Interviewer: The target is a bacterial phosphoribosyltransferase domain-containing protein: MIEIHPKEIKGSWDQGYVLDVHTISSTMIGYNEFGHPEFDTVRSPLGELVYRLKYRGERGAIPSIVEAITGFMKTSGINPDVVVPMPPSKLQRTFQPVIEVGTELAKALGITFNATSLKKSKSTPQMKDVGDFSARVATLEATFLSDRDLEGRSVLLLDDLFQSGATMNVAARTLKRQGLVKSVCALALTRTRN

The starting nanobody, numbered sequentially along its chain, is: QVQLQESGGGLVQAGGSLRLSCAASGHISNDYVMGWFRQAPGKEREFVGAIAWGDGSTSYADSVKDRFTISRDNAKNTVYLEMNNLKPEDTAVYYCAATLIDGAESYPFGEIDYWGQGTQVTVSS

Predicted complex (target, then binder):
Amino acid sequence: MIEIHPKEIKGSWDQGYVLDVHTISSTMIGYNEFGHPEFDTVRSPLGELVYRLKYRGERGAIPSIVEAITGFMKTSGINPDVVVPMPPSKLQRTFQPVIEVGTELAKALGITFNATSLKKSKSTPQMKDVGDFSARVATLEATFLSDRDLEGRSVLLLDDLFQSGATMNVAARTLKRQGLVKSVCALALTRTRN
Amino acid sequence: QVQLQESGGGLVQAGGSLRLSCAASGHISNDYVMGWFRQAPGKEREFVGAIAWGDGSTSYADSVKDRFTISRDNAKNTVYLEMNNLKPEDTAVYYCAATLIDGAESYPFGEIDYWGQGTQVTVSS
């Protein structure tokens, strides 16, 4: 069982956690034959598994990732009714690591996996809503919709990487306000360094 | 989640210099790499250089090494490309890019999370 270093994250959820930092250190050492940067990167144990899954397609990492999640949830008293993944980004891969992990996690917990109720929505910026650049960008990227199939449920909202939390906050609010869920526990596998 | 805005492009004589800027909106973590690509008319977009946000380490394509310098200003969330001794073959649209380090090297075509709109650099002979 891999070592993790969980940390509480604050937001629009009832509980929120990240299980470890993703990257401990990284130094650019050159670029490859395709013109892409190369790095000497040291990751946390969980960060390494997430990297191998996401970028190398190594599905053999999934059992260890799920074991880390379930172990943490048991010791923390987290008992959701349903696992809900953060919706994939617009630049989608044919392989979706949060969906794959979330499916196996729900199976291990004996609960439902729901990847259909929470969706990204189209956002149209208004010219008169011009604020600072950061505020406008957050508004454009953070709009979600939820149906009511999860009404009254205790939701585990799952993501692979926690950065600022802006998108995850909006998703949690959407689940509560539109989806009428009972509670949201936000869980990210890893977080970026500051 | 991150938007990139380039500035500083324009027309310059061969042998001259330009400085491009790329301002990033939102949080740029130490897990990001930011960099520059360029695309000349009728050609594929090509790597110019990059800087790791965490430790400031840099890498450059051979064609621009010794002539171009990338730097950053953490307080302004901005990366710079200082281009010296410009040549007509440097004429291109220059794009700022940002991505997580994990994605920058791994996928056959590279996974760039965010692109700027581009700024035109034209070097007259």
């Amino acid at each position: 069982m891999i070592e993790i270093h969980p940390k509480e994250i604050k937001g629009s959820w009832d509980q929120g956690y990240v299980l470890d930092v993703h990257t401990i250190s990284s130094t650019m050492i050159g670029y490859n034959e395709f013109g892409h940067p190369e790095f000497d990167t040291v990751r946390s144990p969980l960060g390494e598994l997430v990297y191998r899954l996401k970028y190398r397609g190594e599905r053999g990492a999934i059992p260890s990732i799920v074991e880390a999640i379930t172990g943490f949830m048991k010791t923390s008293g987290i008992n959701p009714d349903v696992v809900v993944p953060m919706p994939p980004s617009k630049l989608q891969r044919t392989f979706q690591p949060v969906i794959e992990v979330g499916t196996e996690l729900a199976k291990a917990l004996g609960i439902t996996f729901n990847a259909t109720s929470l969706k990204k929505s189209k956002s149209t910026p208004q010219m008169k809503d011009v604020g600072d650049f950061s505020a406008r960008v957050a508004t454009l990227e953070a709009t979600f919709l939820s149906d009511r199939d999860l009404e009254g449920r205790s939701v585990l909202l799952l993501d692979d990487l926690f950065q600022s939390g802006a998108t995850m906050n909006v998703a949690a609010r959407t689940l509560k306000r539109q989806g009428l869920v009972k509670s949201v526990c936000a869980l990210a596998l890893t977080r970026t360094r500051n | 989640q991150v938007q990139l805005q380039e500035s500083g492009g324009g027309l310059v004589q061969a042998g001259g210099s330009l400085r491009l800027s790329c301002a990033a909106s939102g949080h740029i973590s130490n897990d990001y790499v930011m960099g520059w690509f360029r695309q000349a008319p009728g050609k594929e977009r090509e790597f110019v250089g990059a800087i790791a946000w965490g430790d400031g380490s840099t890498s450059y394509a051979d064609s621009v090494k010794d002539r171009f310098t990338i730097s950053r200003d953490n307080a302004k969330n901005t990366v710079y490309l200082e281009m010296n001794n410009l040549k007509p073959e440097d004429t291109a649209v220059y794009y700022c890019a940002a991505t997580l380090i994990d994605g920058a090297e791994s996928y056959p075509f590279g996974e760039i999370d965010y692109w700027g709109q581009g700024t035109q650099v034209t070097v007259s002979s």

How does it sit?

Designer: Every structure and outcome here is computed, with nothing measured in a lab. The binder's CDR1 lies along target T192 and R193, with D31 forming a salt bridge to R193. CDR2 touches target M28. In CDR3, I101 rests against target S26 and F39, while D102 reaches target H22, R43, Y51 and Y55.

Interviewer: What happens with I101Y and F109L, both in CDR3?

Designer: The mutant scores far below the parent, and the model cannot place it reliably. Tyrosine may be too bulky between target S26 and F39, though the change at F109, which only grazes target H36, could contribute.

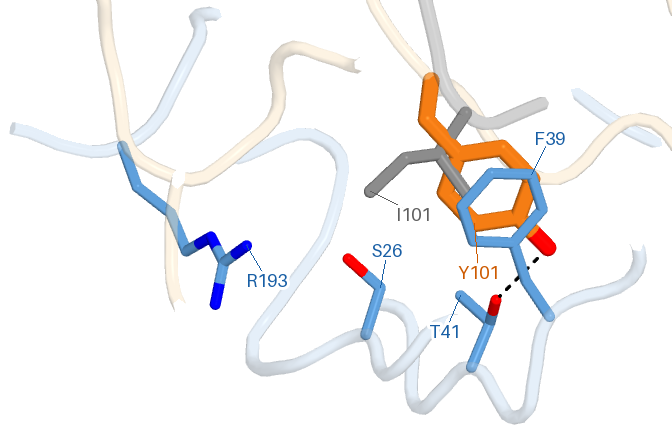
I101Y near target S26, F39 and T41, with the old side chain gray, the new one orange and target residues blue. Throughout, dashed lines are the polar contacts of just the one model drawn; the text counts only contacts that most of the models share.

Interviewer: And A50I in CDR2 with D102Q?

Designer: That comes out behind in the prediction. I50 gains contact with target P37, but the pose shifts. Q102 keeps the target tyrosines while losing the hydrogen bond to H22 and salt bridge to R43, suggesting that the negative charge matters.

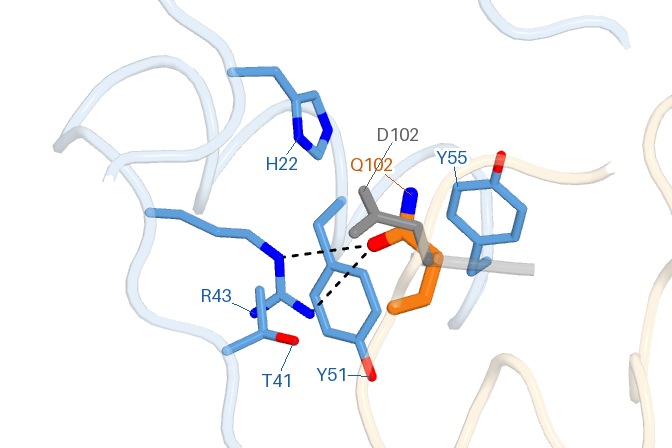
D102Q with target H22, R43, Y51 and Y55.

Interviewer: What about N30T and Y32E in CDR1?

Designer: They are predicted to diminish binding, and no dependable pose emerges. In the parent, N30's backbone hydrogen-bonds to target R193, and Y32 to target Q163. Glutamate may not replace that ring, but either substitution could be responsible.

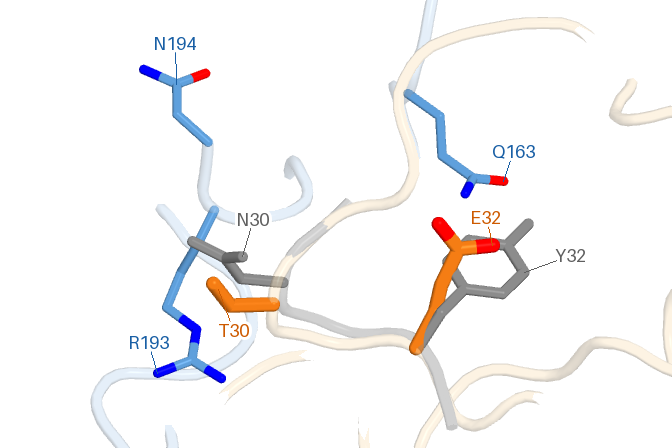
N30T and Y32E with target Q163, R193 and N194.

Interviewer: How do Y107G and G110D in CDR3 fare?

Designer: This mutant scores above the parent and replaces it. Y107 only brushed target H36, and neither new residue makes steady contact, so the effect seems indirect, perhaps through loop shape. Elsewhere some packing is lost, while binder S59 gains a hydrogen bond to target G35's backbone and binder G103's backbone gains one to target Y55.

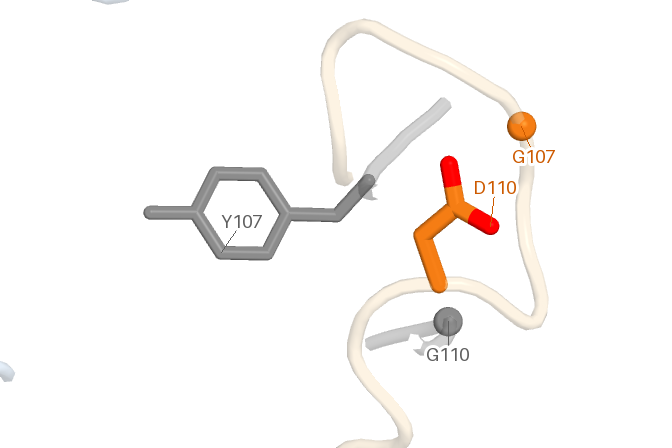
Y107G and G110D, with the old binder laid onto the new pose and no target residue close enough to draw.

Interviewer: And S57P with S59Y in CDR2?

Designer: The pair falls far behind in the prediction, without a credible pose. S57 lay against target M28, and S59 bonded to target G35. Proline could distort the loop, or tyrosine could crowd a site that fits serine.

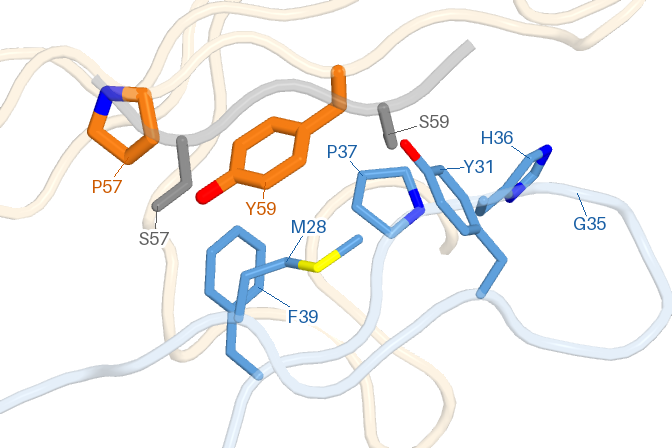
S57P and S59Y near target M28, Y31, G35 and P37.

Interviewer: What do T58S and I101P do?

Designer: Predicted binding drops sharply, and the placement becomes uncertain. T58 hardly meets target M28, so I suspect proline, which restricts the backbone and removes the isoleucine that contacts target S26 and F39.

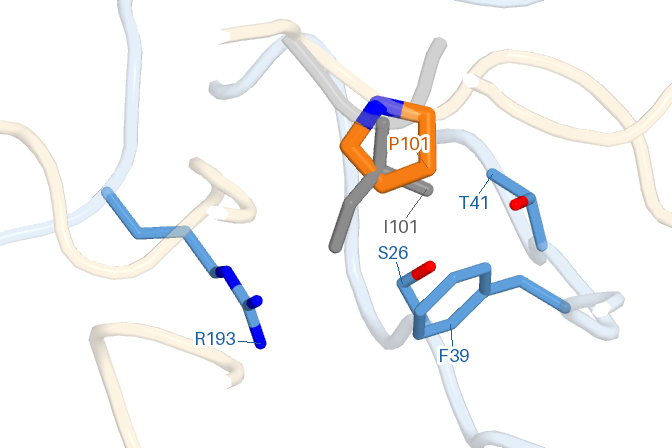
I101P with target S26, F39, T41 and R193.

Interviewer: What about S59L and D102S?

Designer: They score far below the parent, with no trustworthy pose. Leucine lacks S59's hydroxyl for bonding to the target backbone, and serine lacks D102's charge for target R43. Either loss might explain it.

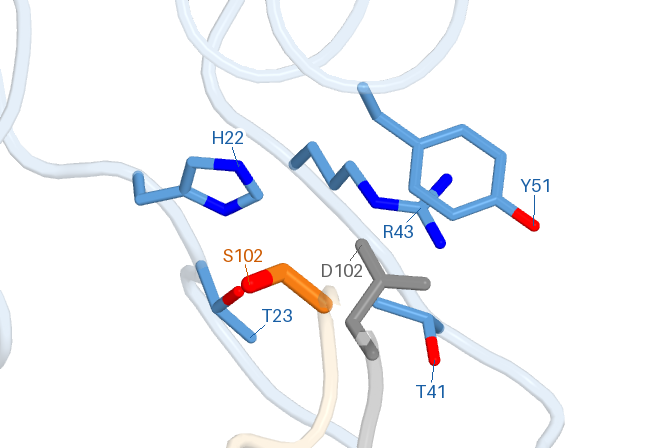
D102S with target H22, T23, R43 and Y51.

Interviewer: And G103V with P108D in CDR3?

Designer: This comes out ahead in the prediction and becomes the parent. V103 trades glycine's backbone hydrogen bond for nonpolar contact with target Y55, while D108 gives up proline's contact with target F39. The pose shifts, bringing binder N30 into a hydrogen bond with target N194 and binder A50 against target M28. Neither substitution can take sole credit.

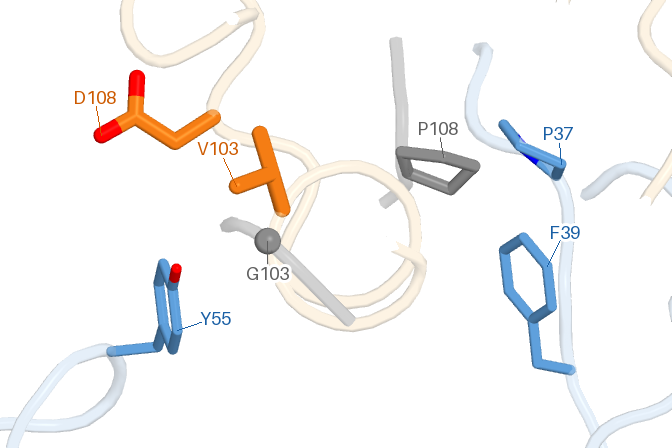
G103V and P108D with target P37, F39 and Y55.

Interviewer: How about S57Q and V103I?

Designer: They are predicted to diminish binding greatly. I103 still meets target Y55, but Q57 loses serine's hydrogen bond to target M28's backbone and scarcely contacts T27 or M28. Glutamine may be too long for this close approach.

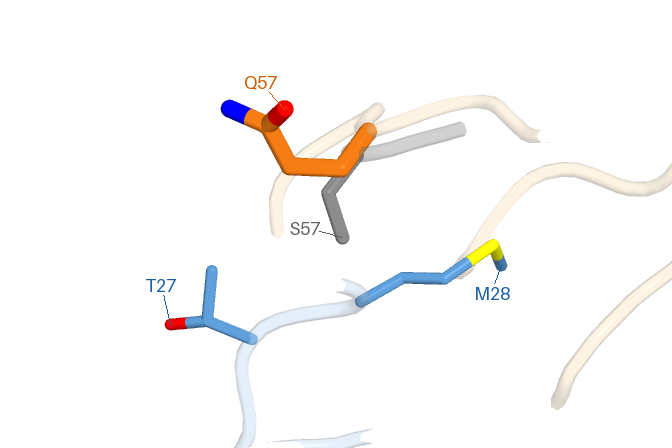
S57Q with target T27 and M28.

Interviewer: What of G107R and I112E in CDR3?

Designer: The mutant scores below the parent. E112 gains a salt bridge to target K90, while R107 finds no steady partner. Binder S29 loses its hydrogen bond to target R193, and binder L100 leaves target L161, losses that may outweigh the new bridge.

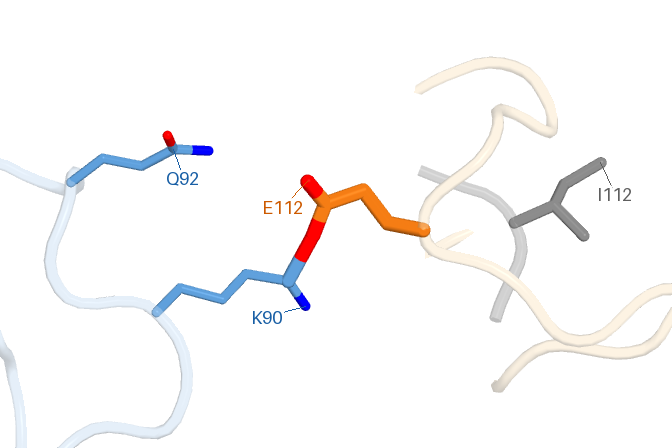
I112E with target K90 and Q92, the old binder laid onto the new pose.

Interviewer: And H27N in CDR1 with S59I?

Designer: That lands behind in the prediction. N27 loses a faint contact with target N194. I59 adds contact with target P37 but cannot keep serine's hydrogen bond, now to target G30's backbone. As with tyrosine and leucine, a larger residue seems a poor exchange here.

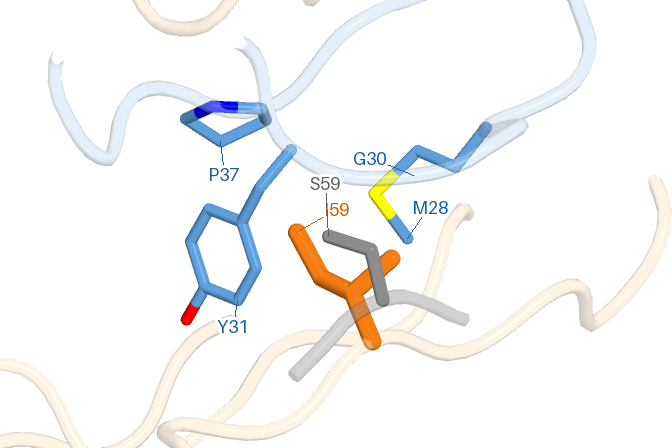
S59I with target M28, G30, Y31 and P37.

Interviewer: What happens with N30D and A104Y?

Designer: They are predicted to boost binding, and both carry forward. D30 keeps hydrogen bonds with target R193 and N194, and its charge may suit the nearby arginine. Y104 extends alanine's contact with target F39 to P37, and its backbone bonds to target H36. Either could drive the gain.

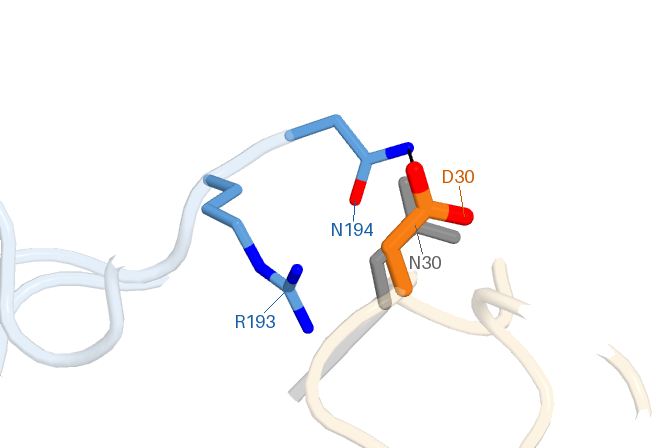
N30D with target R193 and N194.

Interviewer: And T58I with E105F?

Designer: This scores far below the parent. Position 58 remains peripheral. F105 still touches target F39, but glutamate's hydrogen bonds to target H36 and T41 and its salt bridge to R43 vanish, the likelier cause.

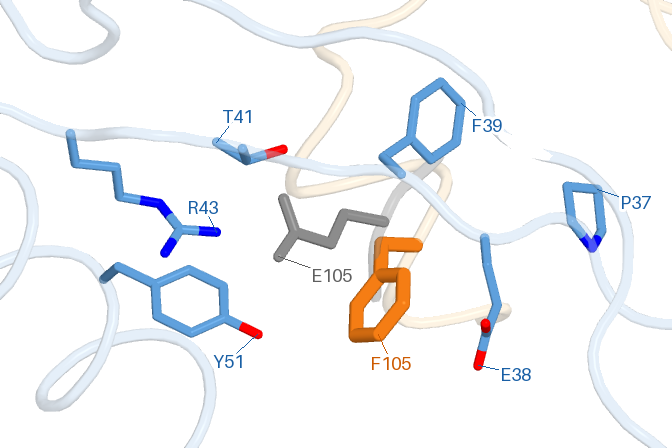
E105F with target F39, T41 and R43.

Interviewer: What about T58D and I101L?

Designer: The prediction is about level, so the parent stays. D58 just skims target M28, as threonine did. L101 keeps target S26 but loses F39, suggesting that a similarly sized aliphatic residue is tolerated.

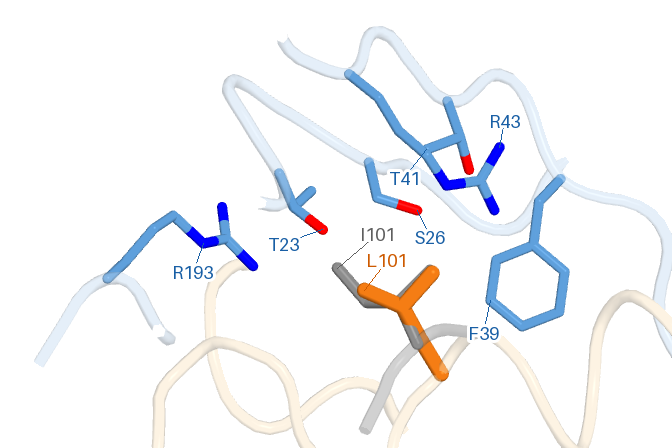
I101L with target S26, F39, T41 and R43.

Interviewer: And D31N with D102P?

Designer: The mutant comes out far behind in the prediction. N31 loses the salt bridge and hydrogen bond to target R193, and neighbouring CDR1 bonds disappear. P102 still touches target H22, Y51 and Y55 but cannot pair with R43. Both lost charges plausibly matter.

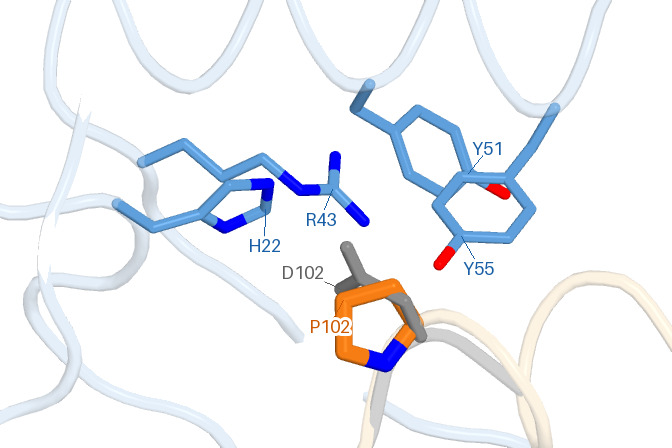
D102P with target H22, R43, Y51 and Y55.

Interviewer: Which design is best overall?

Designer: The one carrying N30D, G103V, A104Y, Y107G, P108D and G110D. It scores far above the start, with a confidently predicted interface: QVQLQESGGGLVQAGGSLRLSCAASGHISDDYVMGWFRQAPGKEREFVGAIAWGDGSTSYADSVKDRFTISRDNAKNTVYLEMNNLKPEDTAVYYCAATLIDVYESGDFDEIDYWGQGTQVTVSS

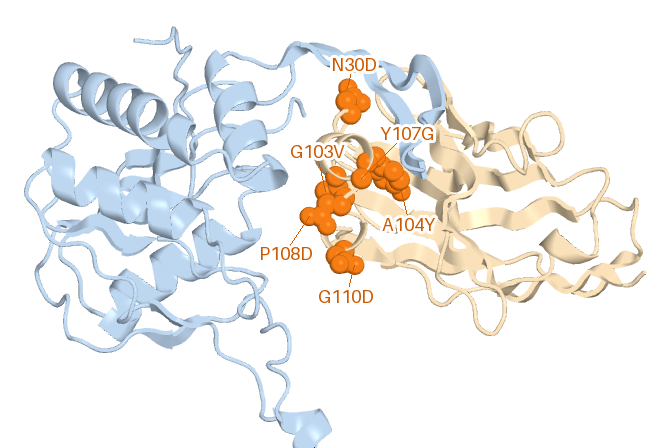
The final complex, target pale blue and binder pale orange, with side chains that differ from the start as orange spheres.

Interviewer: So what does this target want from a binder?

Designer: The substitutions came in pairs, so single-position preferences are inferences. The predictions favor acidic residues facing the target's arginines: binder D31 at R193, and D102 and E105 at R43. They favor CDR1 hydrogen bonds along target R193 and N194, and small serines at binder 57 and 59 that bond to the backbone of the strand carrying target M28 and G30.

Around these, the best design has an aliphatic residue at 101 by target S26 and F39, V103 against target Y55, and Y104 over target P37 and F39. Avoid removing those acidic groups, enlarging the serines, or putting tyrosine or proline at 101. An added contact, even a salt bridge, is not favored when established ones are lost with it.